The binder covers a largely helical surface on a bacterial antitoxin SocA-like Panacea domain-containing protein, where aromatic and aliphatic side chains lie among polar ones and loops run along the edges.

Target sequence: MGYTKTNPLSVALYFLRVADKEKKPITNLKLQKLVYYAQVWHIVFHNRKLFYEPIEAWMHGPAIPTLYRRFKAFESNPIQLTGLEDIKLPFNEKEEKFLKNVWNVYGKYDAGYLEALTHSELPWQEARQGLSLGEHSSNKINLAIAKHYYARRLTASKRKNS

Starting design, an 84-residue minibinder: DEQKEIESYLSSSELKRIIKEAKRIALKIIKEYGIDITKYDKENQKKVKKAAEEYQKEHGLTKEFSVLVAYTIWKIILKVKEKQ

Computed backbone of the complex, before any changes:
């Protein structure tokens, strides 16, 4: 049995709490993208997963099925934290800073922009290869492909800025 | 730091411009190929995909960008359905 300190809900609760504090409520769609970007950037910068649950390539972009179902009742409305305020999160200071950095970068974009961004990126497109546009799929995003894709983009950006 | 590195990638003018351009081209394809944005069905899915691929070949667009365009068209169709 593998033990993890973190699961997708813990990462999601971090973002929901920050969003609540900043009075910028977020939808389930936006939450999926934030948790996706937290996972892939954590792998890029720290070579470790935040959680082991797979990320699937849905029509609306990367999604984690168990996390999606947890907040499905809100539909397209902002998620309310009622009943979740007191759950202890397992993040140390470095992990909290990392998650805050992800929020500072992506949290300012609306859900539709984040969806379009993931649609433009190789990791999601690769997992959707061969599917119809609206086809329901549980195909997994390959995190090794994602790591390479995003790491290479950092390298290219550094060369342009130097 | 990590935030600045990600921001440098995302603030490259190309990402925002690519998404905006995909929206512009999606609307152009809807008009030119006569895509019925009120039809949320598998036949219209195929029509959208075919139209995006034909446009891509005619205008020398990358396959990656064409995928974004096709999904951009489909999101417009989905939004029309959701307004019911």
């Amino acid at each position: 049995m593998g033990y993890t300190k973190t699961n997708p809900l813990s990462v999601a609760l971090y973002f929901l709490r920050v969003a609540d504090k900043e009075k910028k409520p977020i939808t389930n769609l936006k939450l999926q993208k934030l948790v996706y970007y937290a996972q892939v950037w954590h792998i890029v910068f720290h070579n470790r997963k935040l959680f082991y649950e797979p990320i699937e390539a849905w029509m609306h972009g990367p999604a984690i099925p168990t996390l999606y179902r947890r907040f499905k009742a809100f539909e397209s409305n902002p998620i309310q934290l009622t009943g979740l305020e007191d759950i202890k999160l397992p993040f140390n200071e470095k992990e909290e800073k990392f998650l805050k950095n992800v929020w500072n970068v992506y949290g300012k974009y609306d859900a539709g922009y984040l969806e379009a961004l993931t649609h433009s990126e190789l990791p999601w497109q690769e997992a959707r290869q061969g599917l119809s546009l609206g086809e329901h799929s549980s195909n997994k995003i390959n995190l090794a492909i994602a790591k390479h894709y995003y790491a290479r983009r950092l390298t290219a950006s550094k060369r342009k800025n130097s | 730091d990590e935030q600045k590195e990600i921001e440098s990638y995302l603030s490259s003018s190309e990402l925002k411009r690519i998404i905006k351009e995909a929206k512009r081209i999606a609307l152009k394809i809807i008009k030119e190929y006569g895509i019925d944005i009120t039809k949320y069905d598998k036949e219209n899915q195929k029509k959208v995909k075919k139209a995006a691929e034909e446009y891509q070949k005619e205008h020398g667009l990358t396959k990656e960008f064409s995928v974004l365009v096709a999904y951009t068209i489909w999101k417009i169709i989905l939004k029309v359905k959701e307004k019911q």

The binder's first helix lies against the target's W41, F45, V105 and Y106, and its second meets Y113 and L117. Its third reaches the target loop holding L133, and its fourth runs past M59, H119 and W124. Every structure here is modelled, and every verdict on binding is a prediction from that model, not a measurement. Each round swaps binder residues in the working design, the best version so far.

Round 1 tries Y71->I in the fourth helix. The tyrosine packs against the target's M59, H119, W124 and L133 and hydrogen-bonds to R128 and the L133 backbone. Predicted affinity holds about level, and the working design is unchanged. Isoleucine gives up the hydrogen bonds and M59 but still meets H119, W124 and L133, suggesting that nonpolar packing supplies much of this position's value.

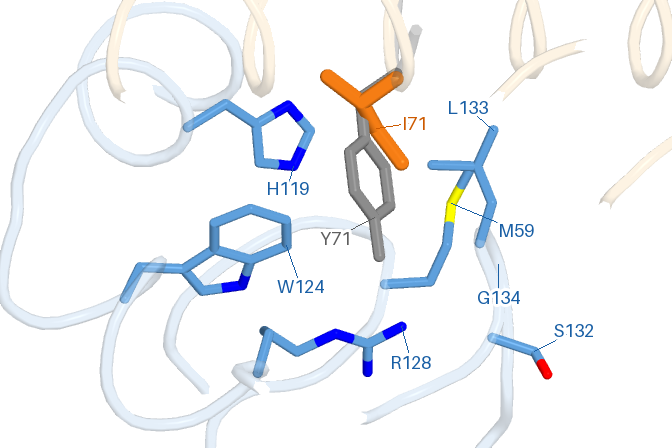
Y71->I beside the target's H119, W124 and L133, with the old side chain gray, the new one orange and target residues blue. Dashes in these pictures mark polar contacts in a single prediction; the description keeps to bonds found in a majority of the models.

Round 2 combines E2->I/Y71->W/W74->Q. In the first helix, E2 rests on the target's F45 and hydrogen-bonds to H46 and N101; in the fourth, W74 shares M59 and L133 with Y71. The variant scores below the working design and is dropped. I2 exchanges its hydrogen bonds for packing on F98 and N101, W71 packs without hydrogen bonding, and Q74 loses M59. Thinner cover over that methionine may matter, but no swap can be blamed alone.

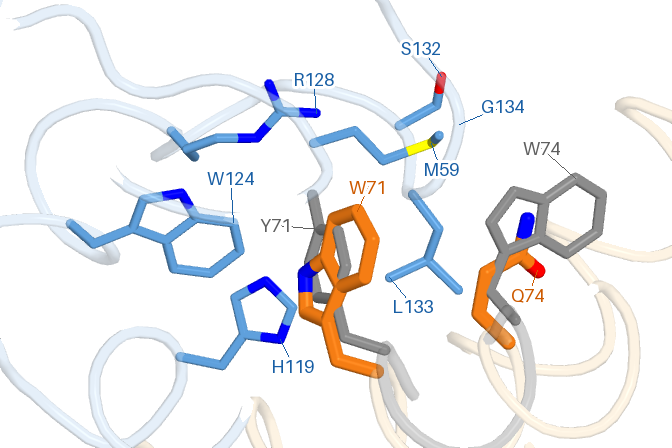
Y71->W/W74->Q near the target's M59, H119, W124 and L133.

Round 3 makes E2->A/L10->M/E64->A. Besides E2, this changes L10, which lies on the target's V105, Y106 and L117, and E64, whose backbone bonds to Q125. Predicted binding is weaker, so nothing is kept. A64 preserves the backbone bond, but A2 touches only F45 and M10 loses L117. Either loss could account for the decline.

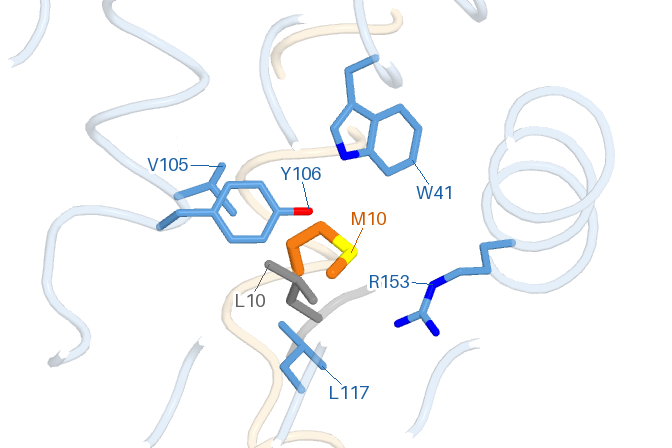
L10->M among the target's V105, Y106 and L117.

Round 4 tests S8->L in the first helix, where serine hydrogen-bonds to the target's S157 and N161. Predicted affinity rises, and L8 enters the working design. Leucine packs on S157, K158 and N161, while the binder's E5, Y9 and S12 gain contacts along the same target helix. Polar residues have carbon surfaces too, and covering them probably pays better than exposed hydrogen bonds that compete with water.

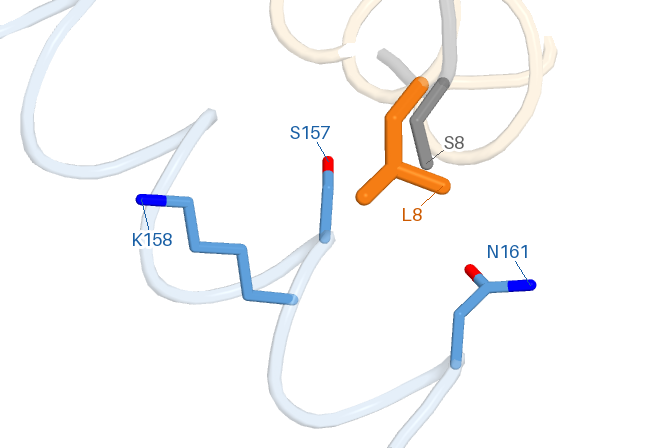
S8->L next to the target's S157, K158 and N161.

Round 5 applies E64->T/V67->T/L68->H to the fourth helix. E64 and V67 contact the target's Q125, and L68 sits on H119 and S120. Predicted affinity falls sharply, and the set is discarded. The new residues reach the same partners, though contacts slip elsewhere, including that of the binder's Y71 with M59. Burying polar groups in place of valine and leucine may be the cost.

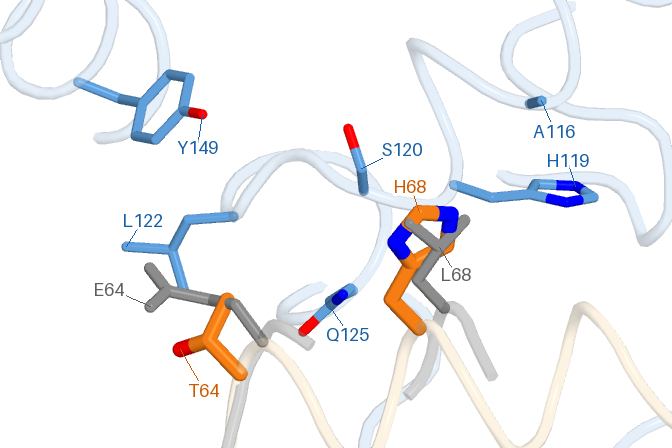
L68->H/E64->T near the target's H119, S120 and Q125.

Round 6 brings S12->M/Y40->A/L78->F. S12 touches the target's S157 and hydrogen-bonds to N161, loop residue Y40 has no lasting partner, and L78 grazes H60. The combination is predicted to be damaging and is left behind. M12 trades its hydrogen bond for contact with K160, and F78 reaches M59 and H60, but the binder's Y9 and Y71 lose Y150 and M59, respectively. Added bulk may unsettle existing packing.

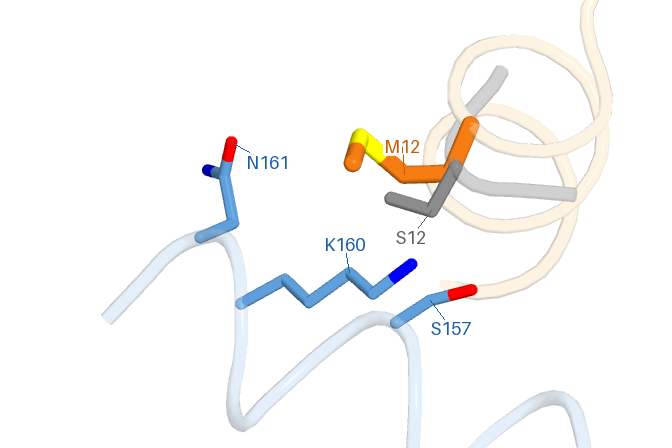
S12->M beside the target's S157, K160 and N161.

Round 7 makes Y71->E alone, replacing the ring that lies on the target's H119, W124 and L133. Predicted binding is much weaker, and tyrosine stays. Glutamate reaches those same residues but forms no bond to R128. Since isoleucine had similar partners without the penalty, the likely problem is stripping water from a charged group in a largely nonpolar pocket.

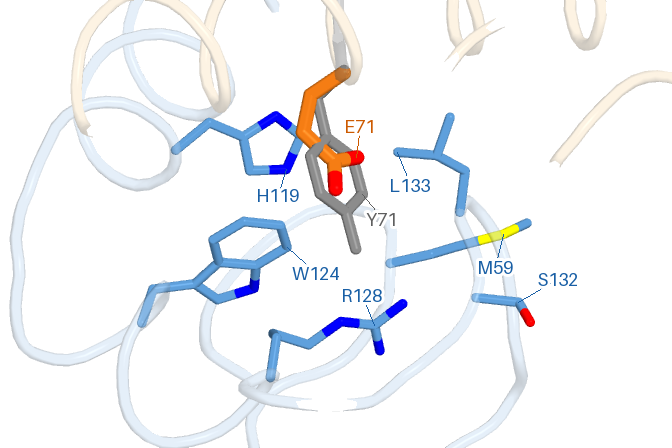
Y71->E amid the target's H119, W124, R128 and L133.

Round 8 tries E7->Y/E64->N/Y71->L. E7 touches the target's V105, E64 contacts Q125, and Y71 occupies its pocket. The variant scores far below the working design and is rejected. The model cannot place this binder reliably, so there are no contacts to explain the result or to single out leucine.

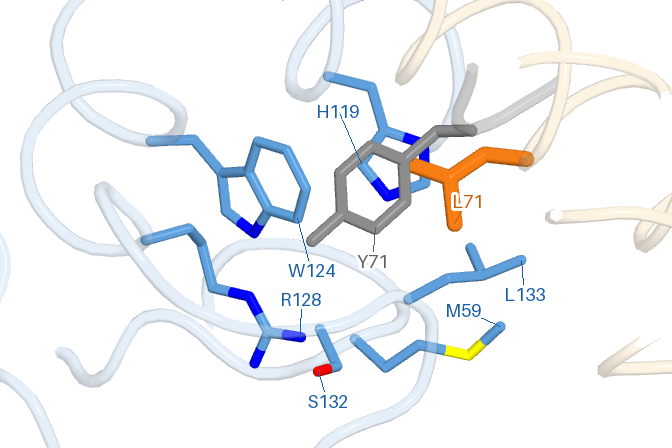
Y71->L with the target's M59, H119, W124 and L133.

Round 9 introduces L8->F/L15->Q/E64->R. L8 covers the target's S157, K158 and N161, L15 in the second helix rests on L117, and E64 meets Q125. The set is predicted to be tolerated, with no clear gain, and is not adopted. Q15 adds hydrogen bonds to S120 and R153, while F8 loses K158 and R64 touches L122 but brings its positive charge near R153. Gains and losses may cancel.

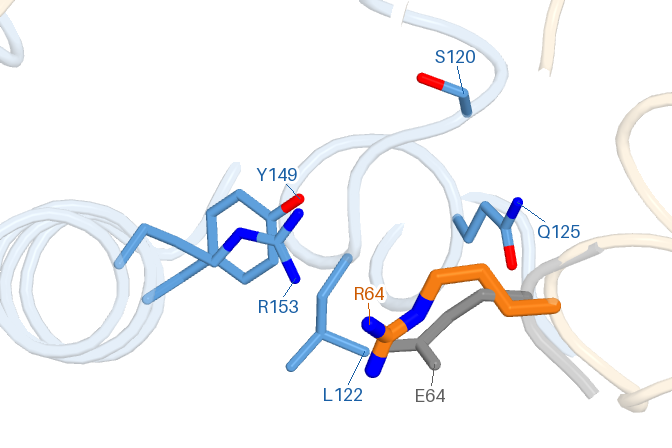
E64->R near the target's L122, Q125 and R153.

Round 10 makes K16->E/L68->F/L78->I. K16 lies against the target's Y113, L68 against H119 and S120, and L78 at the fringe by H60. Predicted affinity hardly moves, leaving the working design as it is. E16 still meets Y113, I78 brushes M59, and F68 extends to A116 as the binder's Y71 loses H119. Position 68 seems to accept a larger nonpolar group, at least in this company.

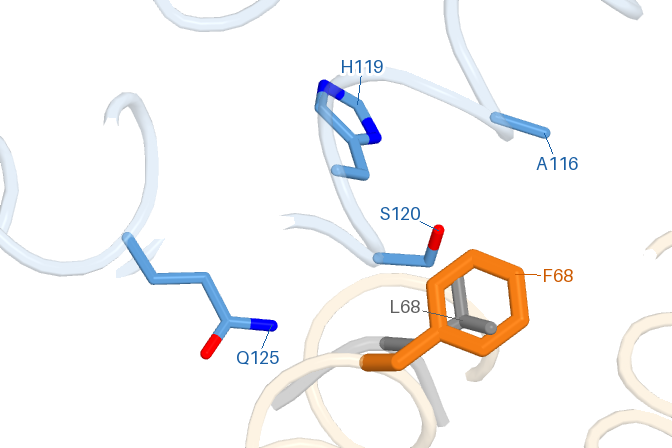
L68->F against the target's A116, H119 and S120.

Round 11 joins E2->I/I18->K/K75->M. E2 has its contacts with the target's F45, H46 and N101, I18 in the second helix has no regular partner, and K75 in the fourth forms a salt bridge with E115. Together the swaps are predicted to be advantageous, and all are carried forward. I2 packs on F45 and F98, M75 spans M59, E115 and H119, and K18 stays clear of the target. Nonpolar cover plausibly outweighs the lost polar bonds, although I2 also appeared in round 2's setback and cannot claim the credit alone.

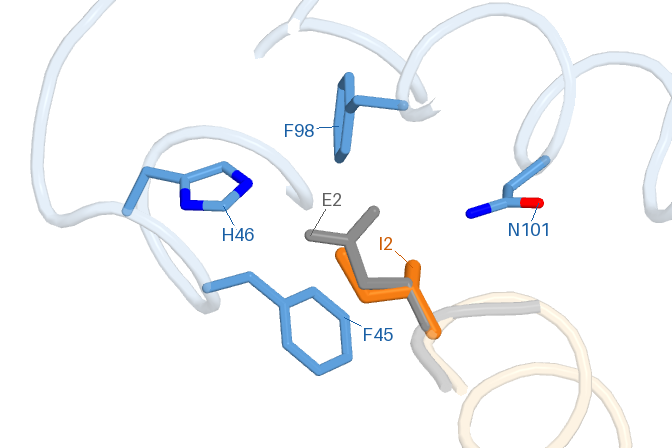
E2->I by the target's F45, H46, F98 and N101.

Round 12 tests E21->D/N44->Q/L68->A. E21 and N44, in the second and third helices, make no sustained target contact, while L68 packs on H119 and S120. Predicted affinity falls, and the swaps are set aside. A68 keeps only S120. New polar bonds, including a salt bridge from the binder's E64 to R153, apparently cannot make up for packing lost here and elsewhere.

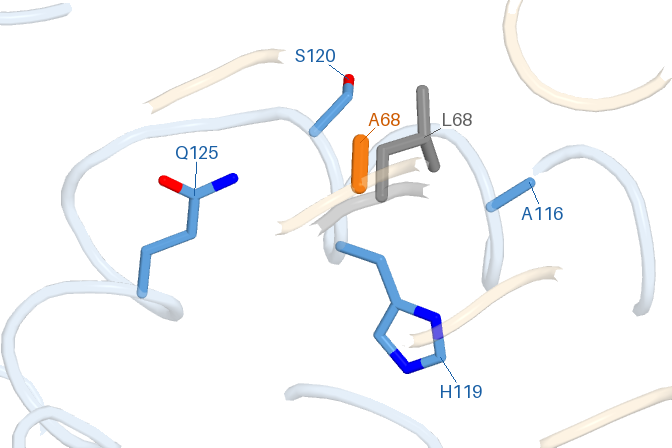
L68->A near the target's A116, H119 and S120.

Round 13 tries Y40->T/K49->H/Y71->Q. Y40 skims the target's M59, K49 in the third helix skims L131 and L133, and Y71 remains in its pocket. The trio is predicted to be severely damaging and goes no further. T40 and H49 touch little or nothing, while Q71 bonds to the M59 backbone but loses L133 and R128. This fits a dislike of polar replacements at 71, though the other swaps may contribute.

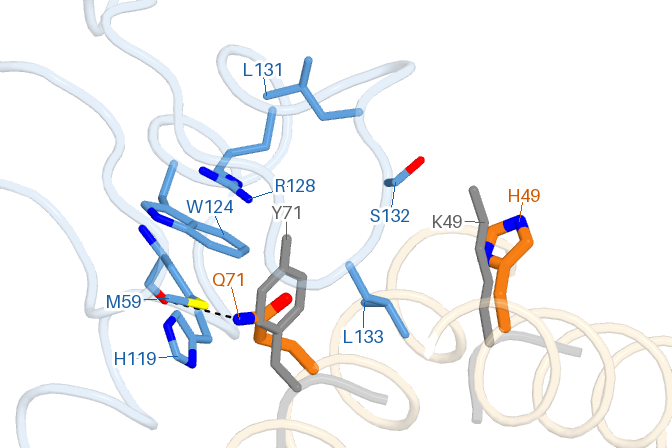
Y71->Q/K49->H around the target's M59, W124 and L133.

Round 14 isolates L68->A, shortening the side chain that lies on the target's H119 and S120. Predicted binding is again weaker, so leucine remains. Alanine loses H119, and the binder's I19 loses A116, both as in round 12. This swap is enough to cause a decline, probably because it leaves a gap against the target helix.

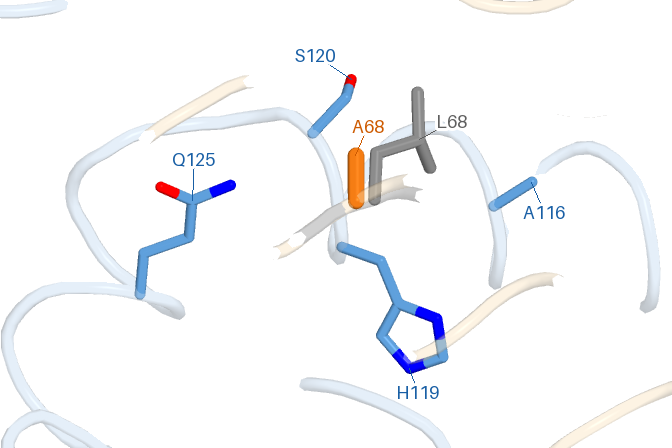
L68->A alone, facing the target's A116, H119 and S120.

Round 15 makes L15->A/K16->E/S66->A. L15 packs on the target's L117, K16 only brushes Y113, and S66 in the fourth helix has no stable partner. The variant scores above the working design and replaces it. A15 makes only glancing contact, E16 hydrogen-bonds to Y113 through its backbone, and A66 stays off the target. The contacts do not clearly explain the gain; a closer fit or alanine's preference for helices might help.

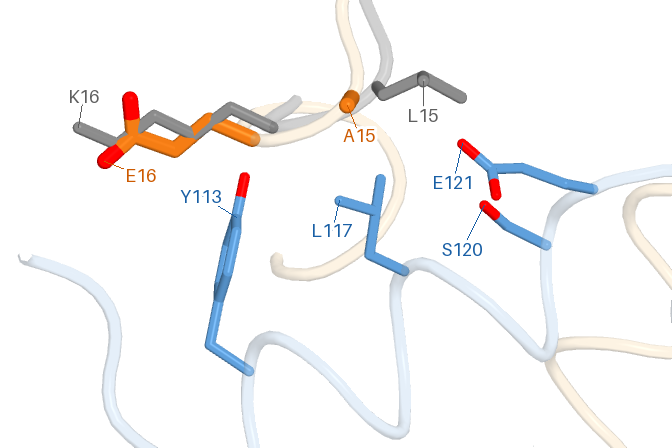
L15->A/K16->E near the target's Y113 and L117.

The best design overall carries E2->I/S8->L/L15->A/K16->E/I18->K/S66->A/K75->M. Its modelled interface is confident, and its predicted binding is much stronger than the starting design's.

Final sequence: DIQKEIELYLSSSEAERKIKEAKRIALKIIKEYGIDITKYDKENQKKVKKAAEEYQKEHGLTKEFAVLVAYTIWMIILKVKEKQ

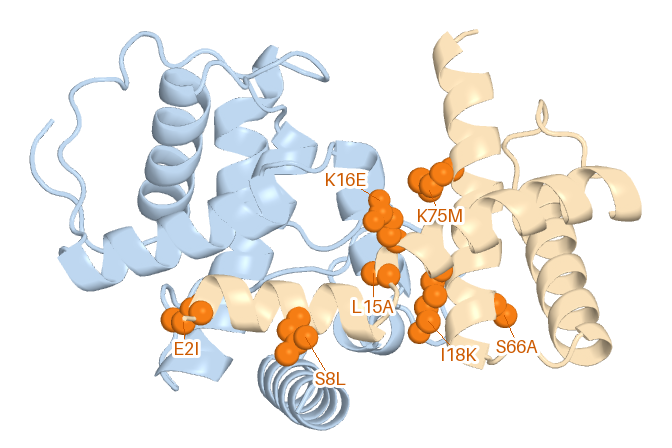
The final complex, with the target pale blue, the binder pale orange and side chains that differ from the start as orange spheres.

For this target, the predictions favor nonpolar packing along the binder's first and fourth helices. In the first, I2, I6, Y9 and L10 cover the target's patch of W41, F45, F98, V105 and Y106, and leucine is preferred to serine at 8, against S157 and N161. Polar bonds from the binder's Q3, E5 and Y9 to the target's N104, K158 and E121 persist, although they are never tested directly. In the second helix, I19 covers the target's Y113, A116 and L117, while position 15 can be small.

In the fourth helix, the predictions favor a nonpolar side chain at least as large as leucine at 68, and tyrosine, or about equally isoleucine, at 71, against the target's H119, W124 and L133. The binder's W74 on L133 and M75 on M59 complete this patch, with less direct evidence. The clearest things to avoid are a negative charge at 71 and alanine at 68. Grouped swaps also caution against polar replacements at 67, 68, 71 and 74, and against assuming that an extra hydrogen bond will repay lost packing.